# Design review of a nanobody against a secreted protein

Target, a secreted protein or one domain of it: MTRALFVGGVVDNSEMDLDDMPPPMHYPANTGAGRPRYRLHQIGERADGSVAYAVYGAPELADEEIQRVAEERGYARRFCASPEVPR

Starting nanobody: QWQLVESGGGLVQAGGSLRLSCTASGRIDSSYDFGWYRQTAGNEREWVAYIFGDGGALYADSVKGRFTISRDNAKNTVYLQMNSLKPEDTAVYYCAAWDYDDDSDTDSDEPDSWGQGTPVTVSS

The site comprised target strand residues F6 and S14 to M16 and loops including V10/V11, Y27/P28, G32 to Y38 and E60. Initially, the binder's CDR2 and framework W47 covered the hydrophobic part, while CDR3 gathered around target R35. Numbering is sequential along each chain, not by an antibody scheme. All structures and outcomes here were computed rather than measured. Each candidate was made from, and compared with, the best design so far, called the parent.

1. T106I/S108G in CDR3 produced tighter predicted binding than the starting design and became the parent. Both old residues had rested against target R35, and S108 had hydrogen-bonded to target R35 and E60. Neither replacement held a steady contact, but CDR1 residues S30, S31 and D33 now engaged target R37. Releasing this part of CDR3 may have let CDR1 settle against the target.

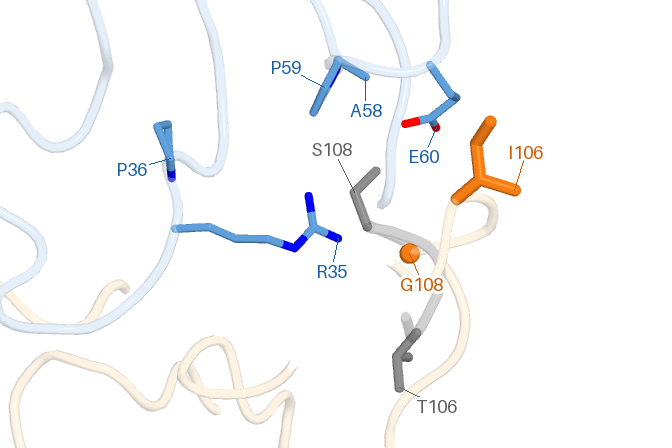
Binder mutations T106I/S108G near target R35, P59 and E60, with old side chains gray, new ones orange and target residues blue. The close-ups each come from a single predicted structure, whose polar contacts are dashed; only those that persist from model to model count as bonds in the text.

2. The L58W/D105W variant showed greatly reduced predicted binding. In CDR2, L58 had nestled among target F6, V11 and S14 to M16, whereas D105 in CDR3 had no stable partner. The variant could not be placed reliably. Tryptophan may have been too large for the leucine's niche, though neither mutation was tested alone.

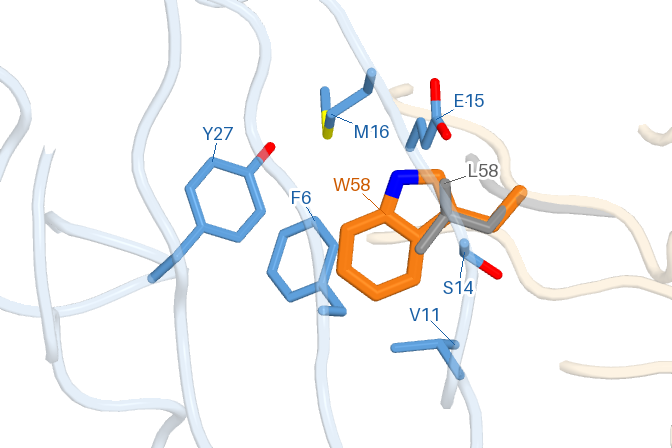
Binder L58W among target F6, V11, S14, E15 and M16.

3. For predicted binding, D33N/Y59K/D103S was severely detrimental. Binder D33 had formed a salt bridge with target R37, while Y59 in CDR2 and D103 in CDR3 had only grazed target S14 and R35. No dependable pose emerged. All three mutations made the binder more positive, which plausibly suited a site with two arginines poorly.

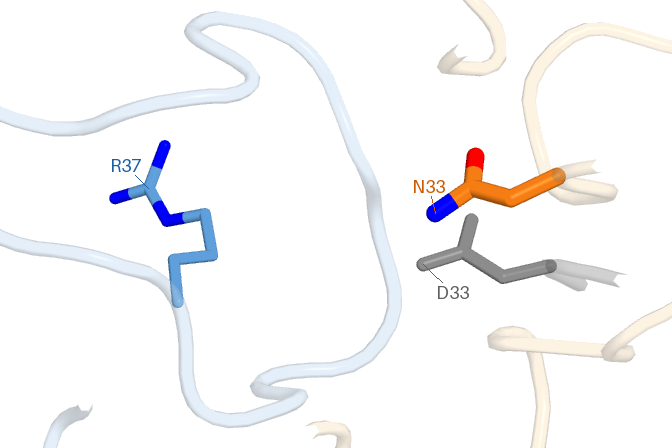
Binder D33N beside target R37.

4. S31M/D105R made the nanobody bind about the same in the prediction, and the parent was kept. Binder M31 lost the serine's backbone hydrogen bond to target R37, and R105, like the aspartate, found no lasting partner. Binder D33 and F52 lost packing on target R37, while binder D112 gained a salt bridge to target R35, perhaps in compensation.

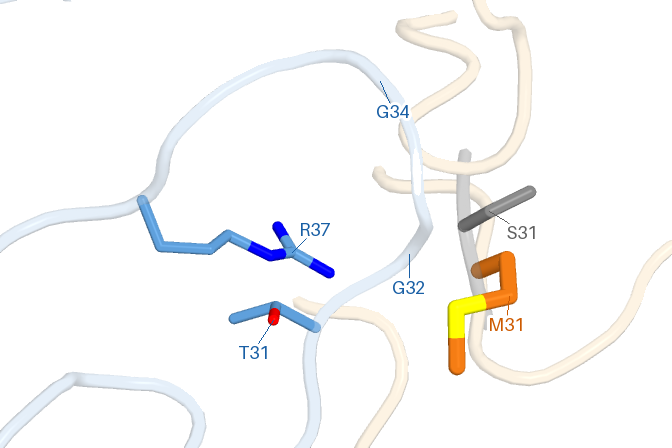
Binder S31M near target T31, G32, G34 and R37.

5. Computed binding strength for D33W/D101Q/G108E seemed lower than for the parent. The pose shifted, and E108 in CDR3 hydrogen-bonded to target Y38 and the V10 backbone, while binder Q101 stayed peripheral. However, W33 gave up the salt bridge to target R37, and binder S30 and S31 lost their bonds to it. The new CDR3 contacts apparently did not repay the loss in CDR1.

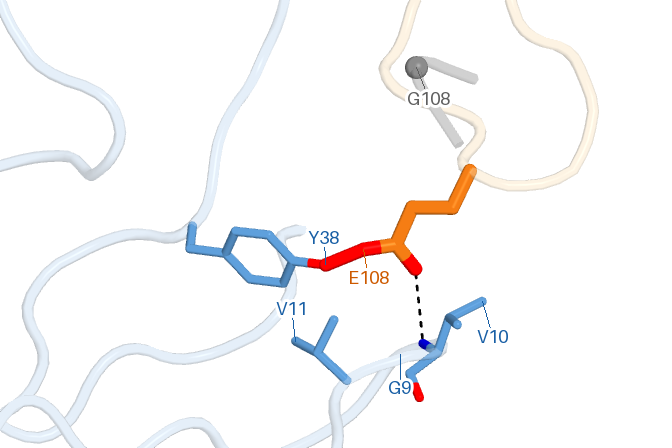
Binder G108E near target V10 and Y38, with the parent laid onto the new pose.

6. S31H/L58Q produced looser predicted binding than the parent. Binder H31 lost the backbone bond to target R37. Q58 hydrogen-bonded to target S14 and the E15 backbone but no longer lay against F6 or M16. Since candidate 4 had tolerated a similar loss at position 31, trading hydrophobic cover for polar bonds at 58 was the likelier cost.

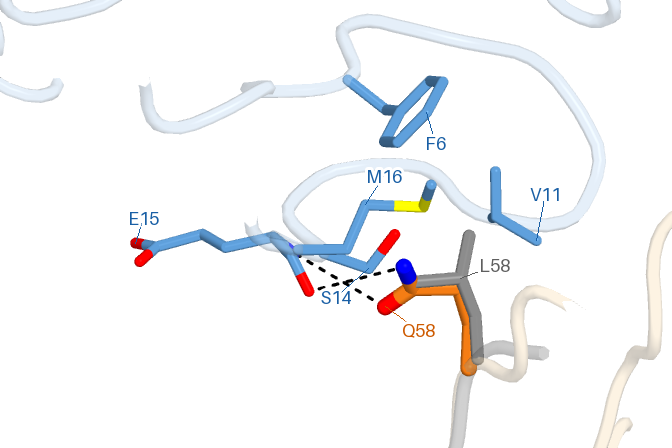
Binder L58Q among target F6, V11, S14, E15 and M16.

7. The A57I/Y100D variant showed sharply reduced binding in the model. A57 in CDR2 had only brushed target M16, but Y100 in CDR3 had lain against target R35 and R37 and paired with the R35 backbone. The variant's placement was too uncertain to read. Aromatic rings pack well against arginine, and aspartate probably could not replace that surface despite its complementary charge.

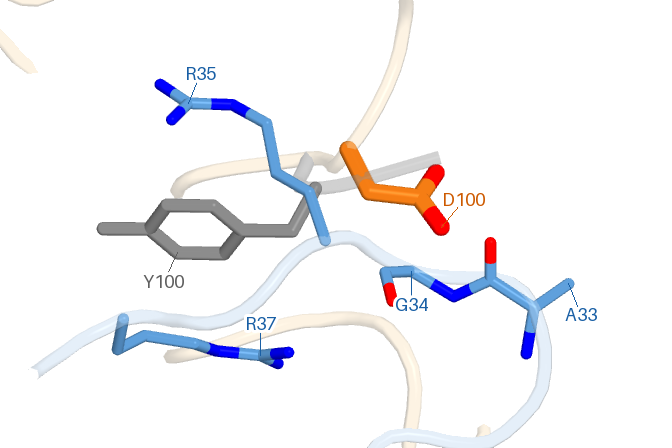
Binder Y100D near target R35 and R37, with the variant laid onto the parent's pose.

8. As far as predicted binding went, S31Y/F52L/Y100D was highly detrimental. Binder F52 had spanned target F6, M16, Y27, P28, R37 and Y38, and binder S31 and Y100 had also met R37. With no trustworthy pose, the cause remained open, but removing two central aromatic rings together was a plausible one.

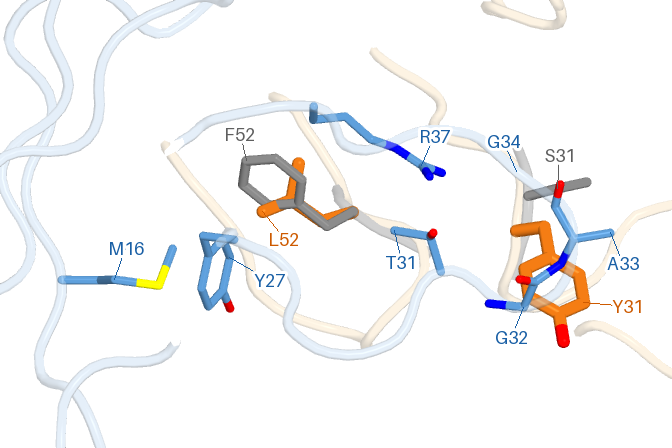
Binder S31Y/F52L near target M16, Y27, G32 and R37, with the variant laid onto the parent's pose.

9. A57I/L58W made the nanobody bind far worse in the prediction. Both CDR2 positions had faced the target strand around M16, A57 only lightly, and no reliable complex was obtained. This second poor result with W58 strengthened the suspicion of crowding, although I57 had also appeared in an earlier poor candidate.

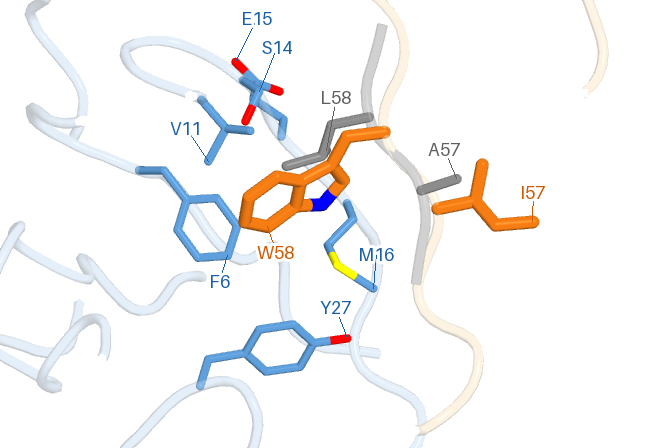
Binder A57I/L58W near target F6, V11, M16 and Y27.

10. Predicted binding strength for Y100S/D103T fell below the parent's. Binder T103 skimmed target R35 as the aspartate had. S100 still touched R35 but lost the backbone pairing and the contact with target R37, which binder S30, S31 and D33 also released. The tyrosine may therefore have helped hold R37 where CDR1 could reach it.

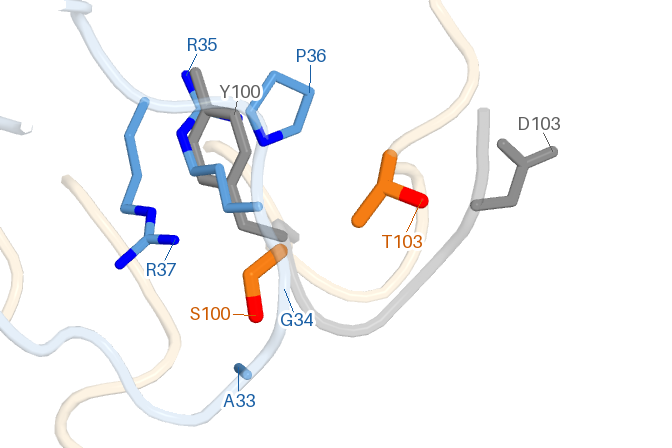
Binder Y100S/D103T beside the target loop from A33 to R37.

11. S30W/W98M gave looser modelled binding than the parent. In CDR1, W30 kept the backbone bond to target R37 and added contact with target N30. In CDR3, M98 lost the tryptophan's hold on target V10. Uncovering that valine seemed the more likely cause, as methionine offers less surface than an indole ring.

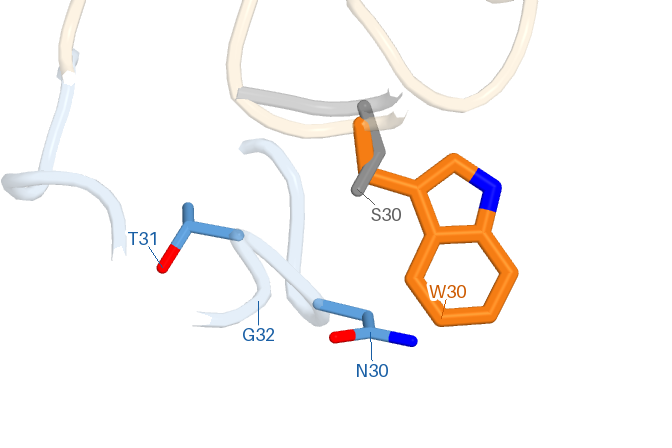
Binder S30W beside target N30, T31 and G32.

12. The G56A/D101P variant showed reduced predicted binding. A56 in CDR2 pressed on target M16, while P101 in CDR3 only grazed target R35. Binder F52 lost contact with target M16 and R37, and binder S30 lost its bond to R37. The added methyl may have displaced F52, or proline may have constrained CDR3 unfavorably.

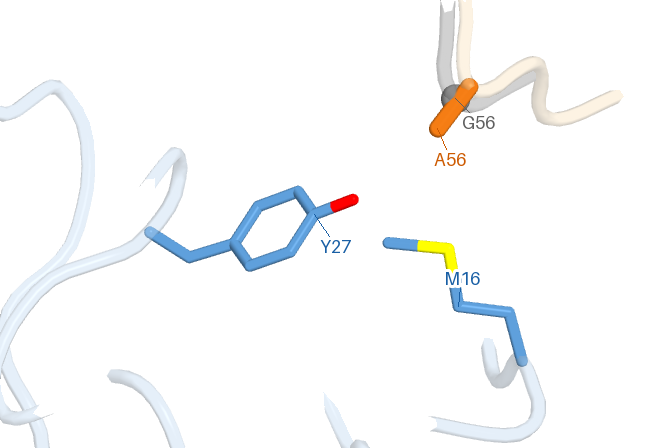
Binder G56A near target M16 and Y27.

13. For predicted binding, D102E/D109L in CDR3 was beneficial, and this candidate became the parent. Binder D109 had sat close to the like-charged target E60, and leucine now rested against that glutamate. Binder E102 remained marginal, while the backbone of binder D101 gained a bond to target R35 and that of S31 lost its bond to R37. Relief of charge repulsion was the simplest explanation, though D109L was not tested alone.

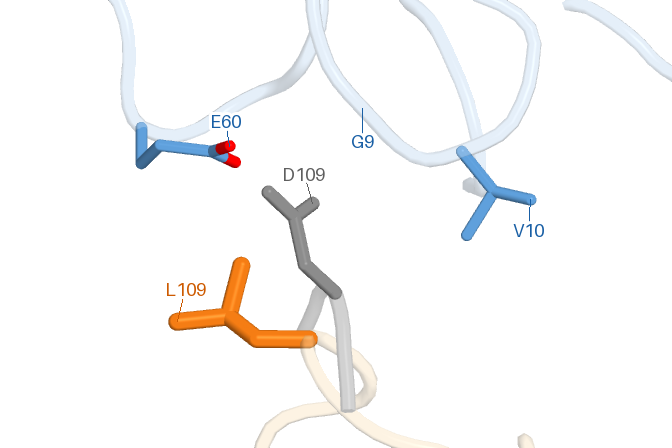
Binder D109L near target G9, V10 and E60.

14. Y100D/S104D made the nanobody bind much worse in the model. Binder D100 lay against target A33 instead of R35 and R37, and D104 lost the serine's backbone bond to R35. Binder S30 and F52 also let go of target R37. Added negative charge again appeared to be no substitute for the tyrosine's fit.

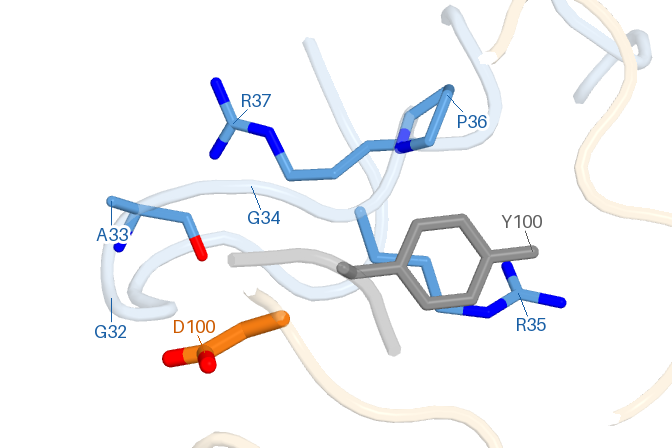
Binder Y100D near target A33, R35 and R37.

15. Computed binding strength for E102D/D105S/I106T seemed higher than for the parent, which it replaced. Binder positions 102 and 106 regained their starting residues with contacts unchanged, the latter still bonding to target R35 through its backbone. S105 came lightly against R35, where aspartate had made no steady contact. These small differences did not explain the gain.

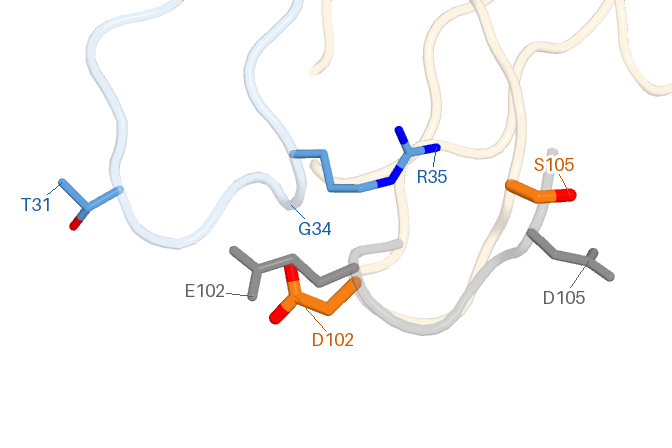
Binder E102D/D105S near target T31, G34 and R35.

16. Y50W/T106V produced far looser predicted binding than the parent. W50 in CDR2 still covered target V10 and V11, but the pose shifted. Binder V106 lost the backbone bond to target R35, and binder S30 and D33 lost contacts with target R37. Isoleucine had been tolerated at 106, so the larger ring at 50 was more suspect than the missing threonine hydroxyl.

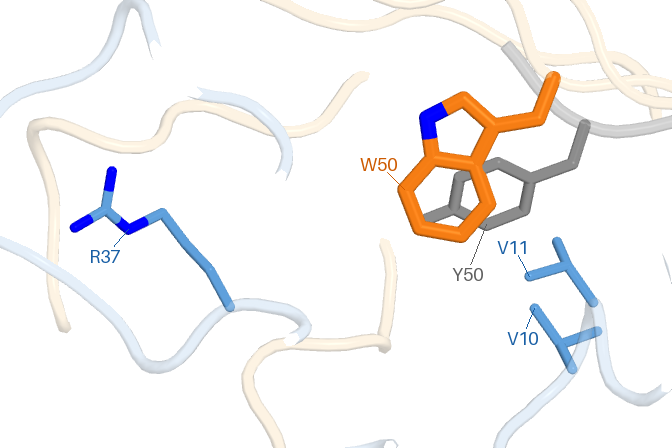
Binder Y50W near target V10, V11 and R37.

17. The Y59N/S105W variant showed greatly reduced computed binding. Binder N59 brushed target S14 as the tyrosine had, and W105 added packing against target R35 and P36. Binder E110 and D112 also engaged R35, but S30 and D33 in CDR1 lost contacts with target R37. Bulk at 105 may have favored one arginine at the other's expense, although a role for Y59N could not be excluded.

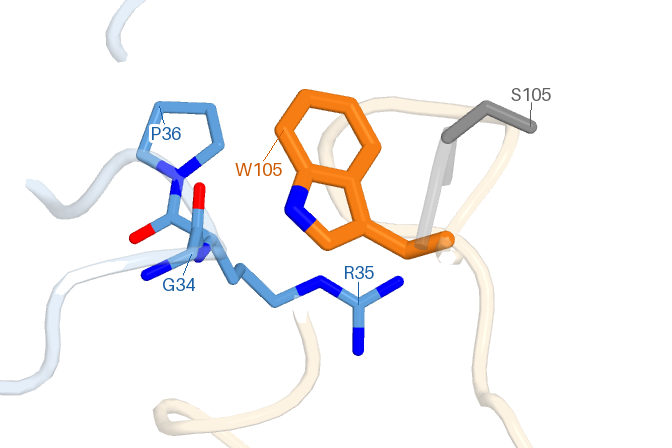
Binder S105W beside target G34, R35 and P36.

18. As far as predicted binding went, Y100W/S105Y/T106E was detrimental. Binder W100 kept the tyrosine's contacts and added a backbone bond to target R35, while Y105 stayed peripheral. Binder E106 lost the bond to R35 and approached target E60, and binder F52 came away from target M16. Renewed repulsion between acids may have contributed, but the three mutations were not separated.

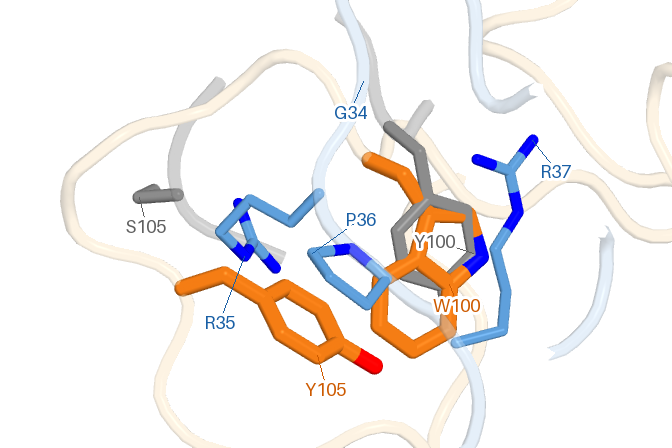
Binder Y100W/S105Y beside the target loop from G34 to R37.

Candidate 15 was the best design overall, with far better predicted binding than the start. Its net mutations were D105S/S108G/D109L, all in CDR3.

Final nanobody: QWQLVESGGGLVQAGGSLRLSCTASGRIDSSYDFGWYRQTAGNEREWVAYIFGDGGALYADSVKGRFTISRDNAKNTVYLQMNSLKPEDTAVYYCAAWDYDDDSSTDGLEPDSWGQGTPVTVSS

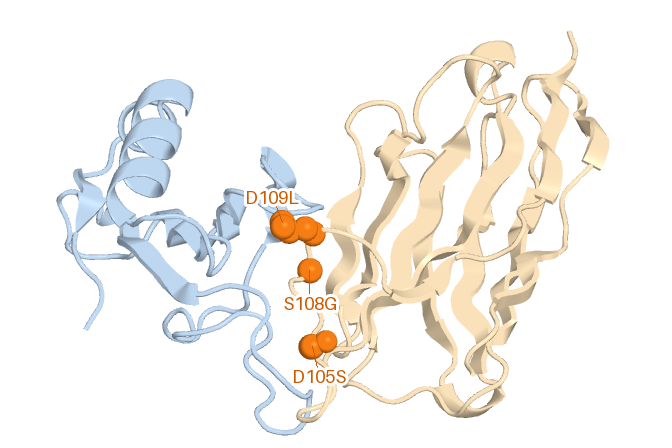
The whole final complex, with the target pale blue, the binder pale orange and the side chains changed by D105S/S108G/D109L as orange spheres.

The predictions favored a binder that covered the target's hydrophobic patch with closely fitting side chains. Aromatic binder residues W47, Y50 and W98 lay over the target V10/V11 loop, leucine at 58 lay on the strands, and F52 reached from target M16 to Y38.

On the target's arginine loop, they favored an aromatic residue at binder position 100, with tyrosine in the best design. Target R37 was also held by an acid at binder 33 and the backbone of binder S30, and target R35 mainly by CDR3 backbone bonds. Small residues at binder 105 and 108 and an uncharged one at 109 accompanied the gains.

They disfavored extra bulk at binder 50 and 56 to 58, glutamine at 58, methionine at 98, small polar residues at 100, aromatics at 105 and acids near target E60. Because every candidate combined mutations, these preferences remained inferences. The recurring warning was that new contacts elsewhere seldom made up for loosening CDR1's hold on target R37.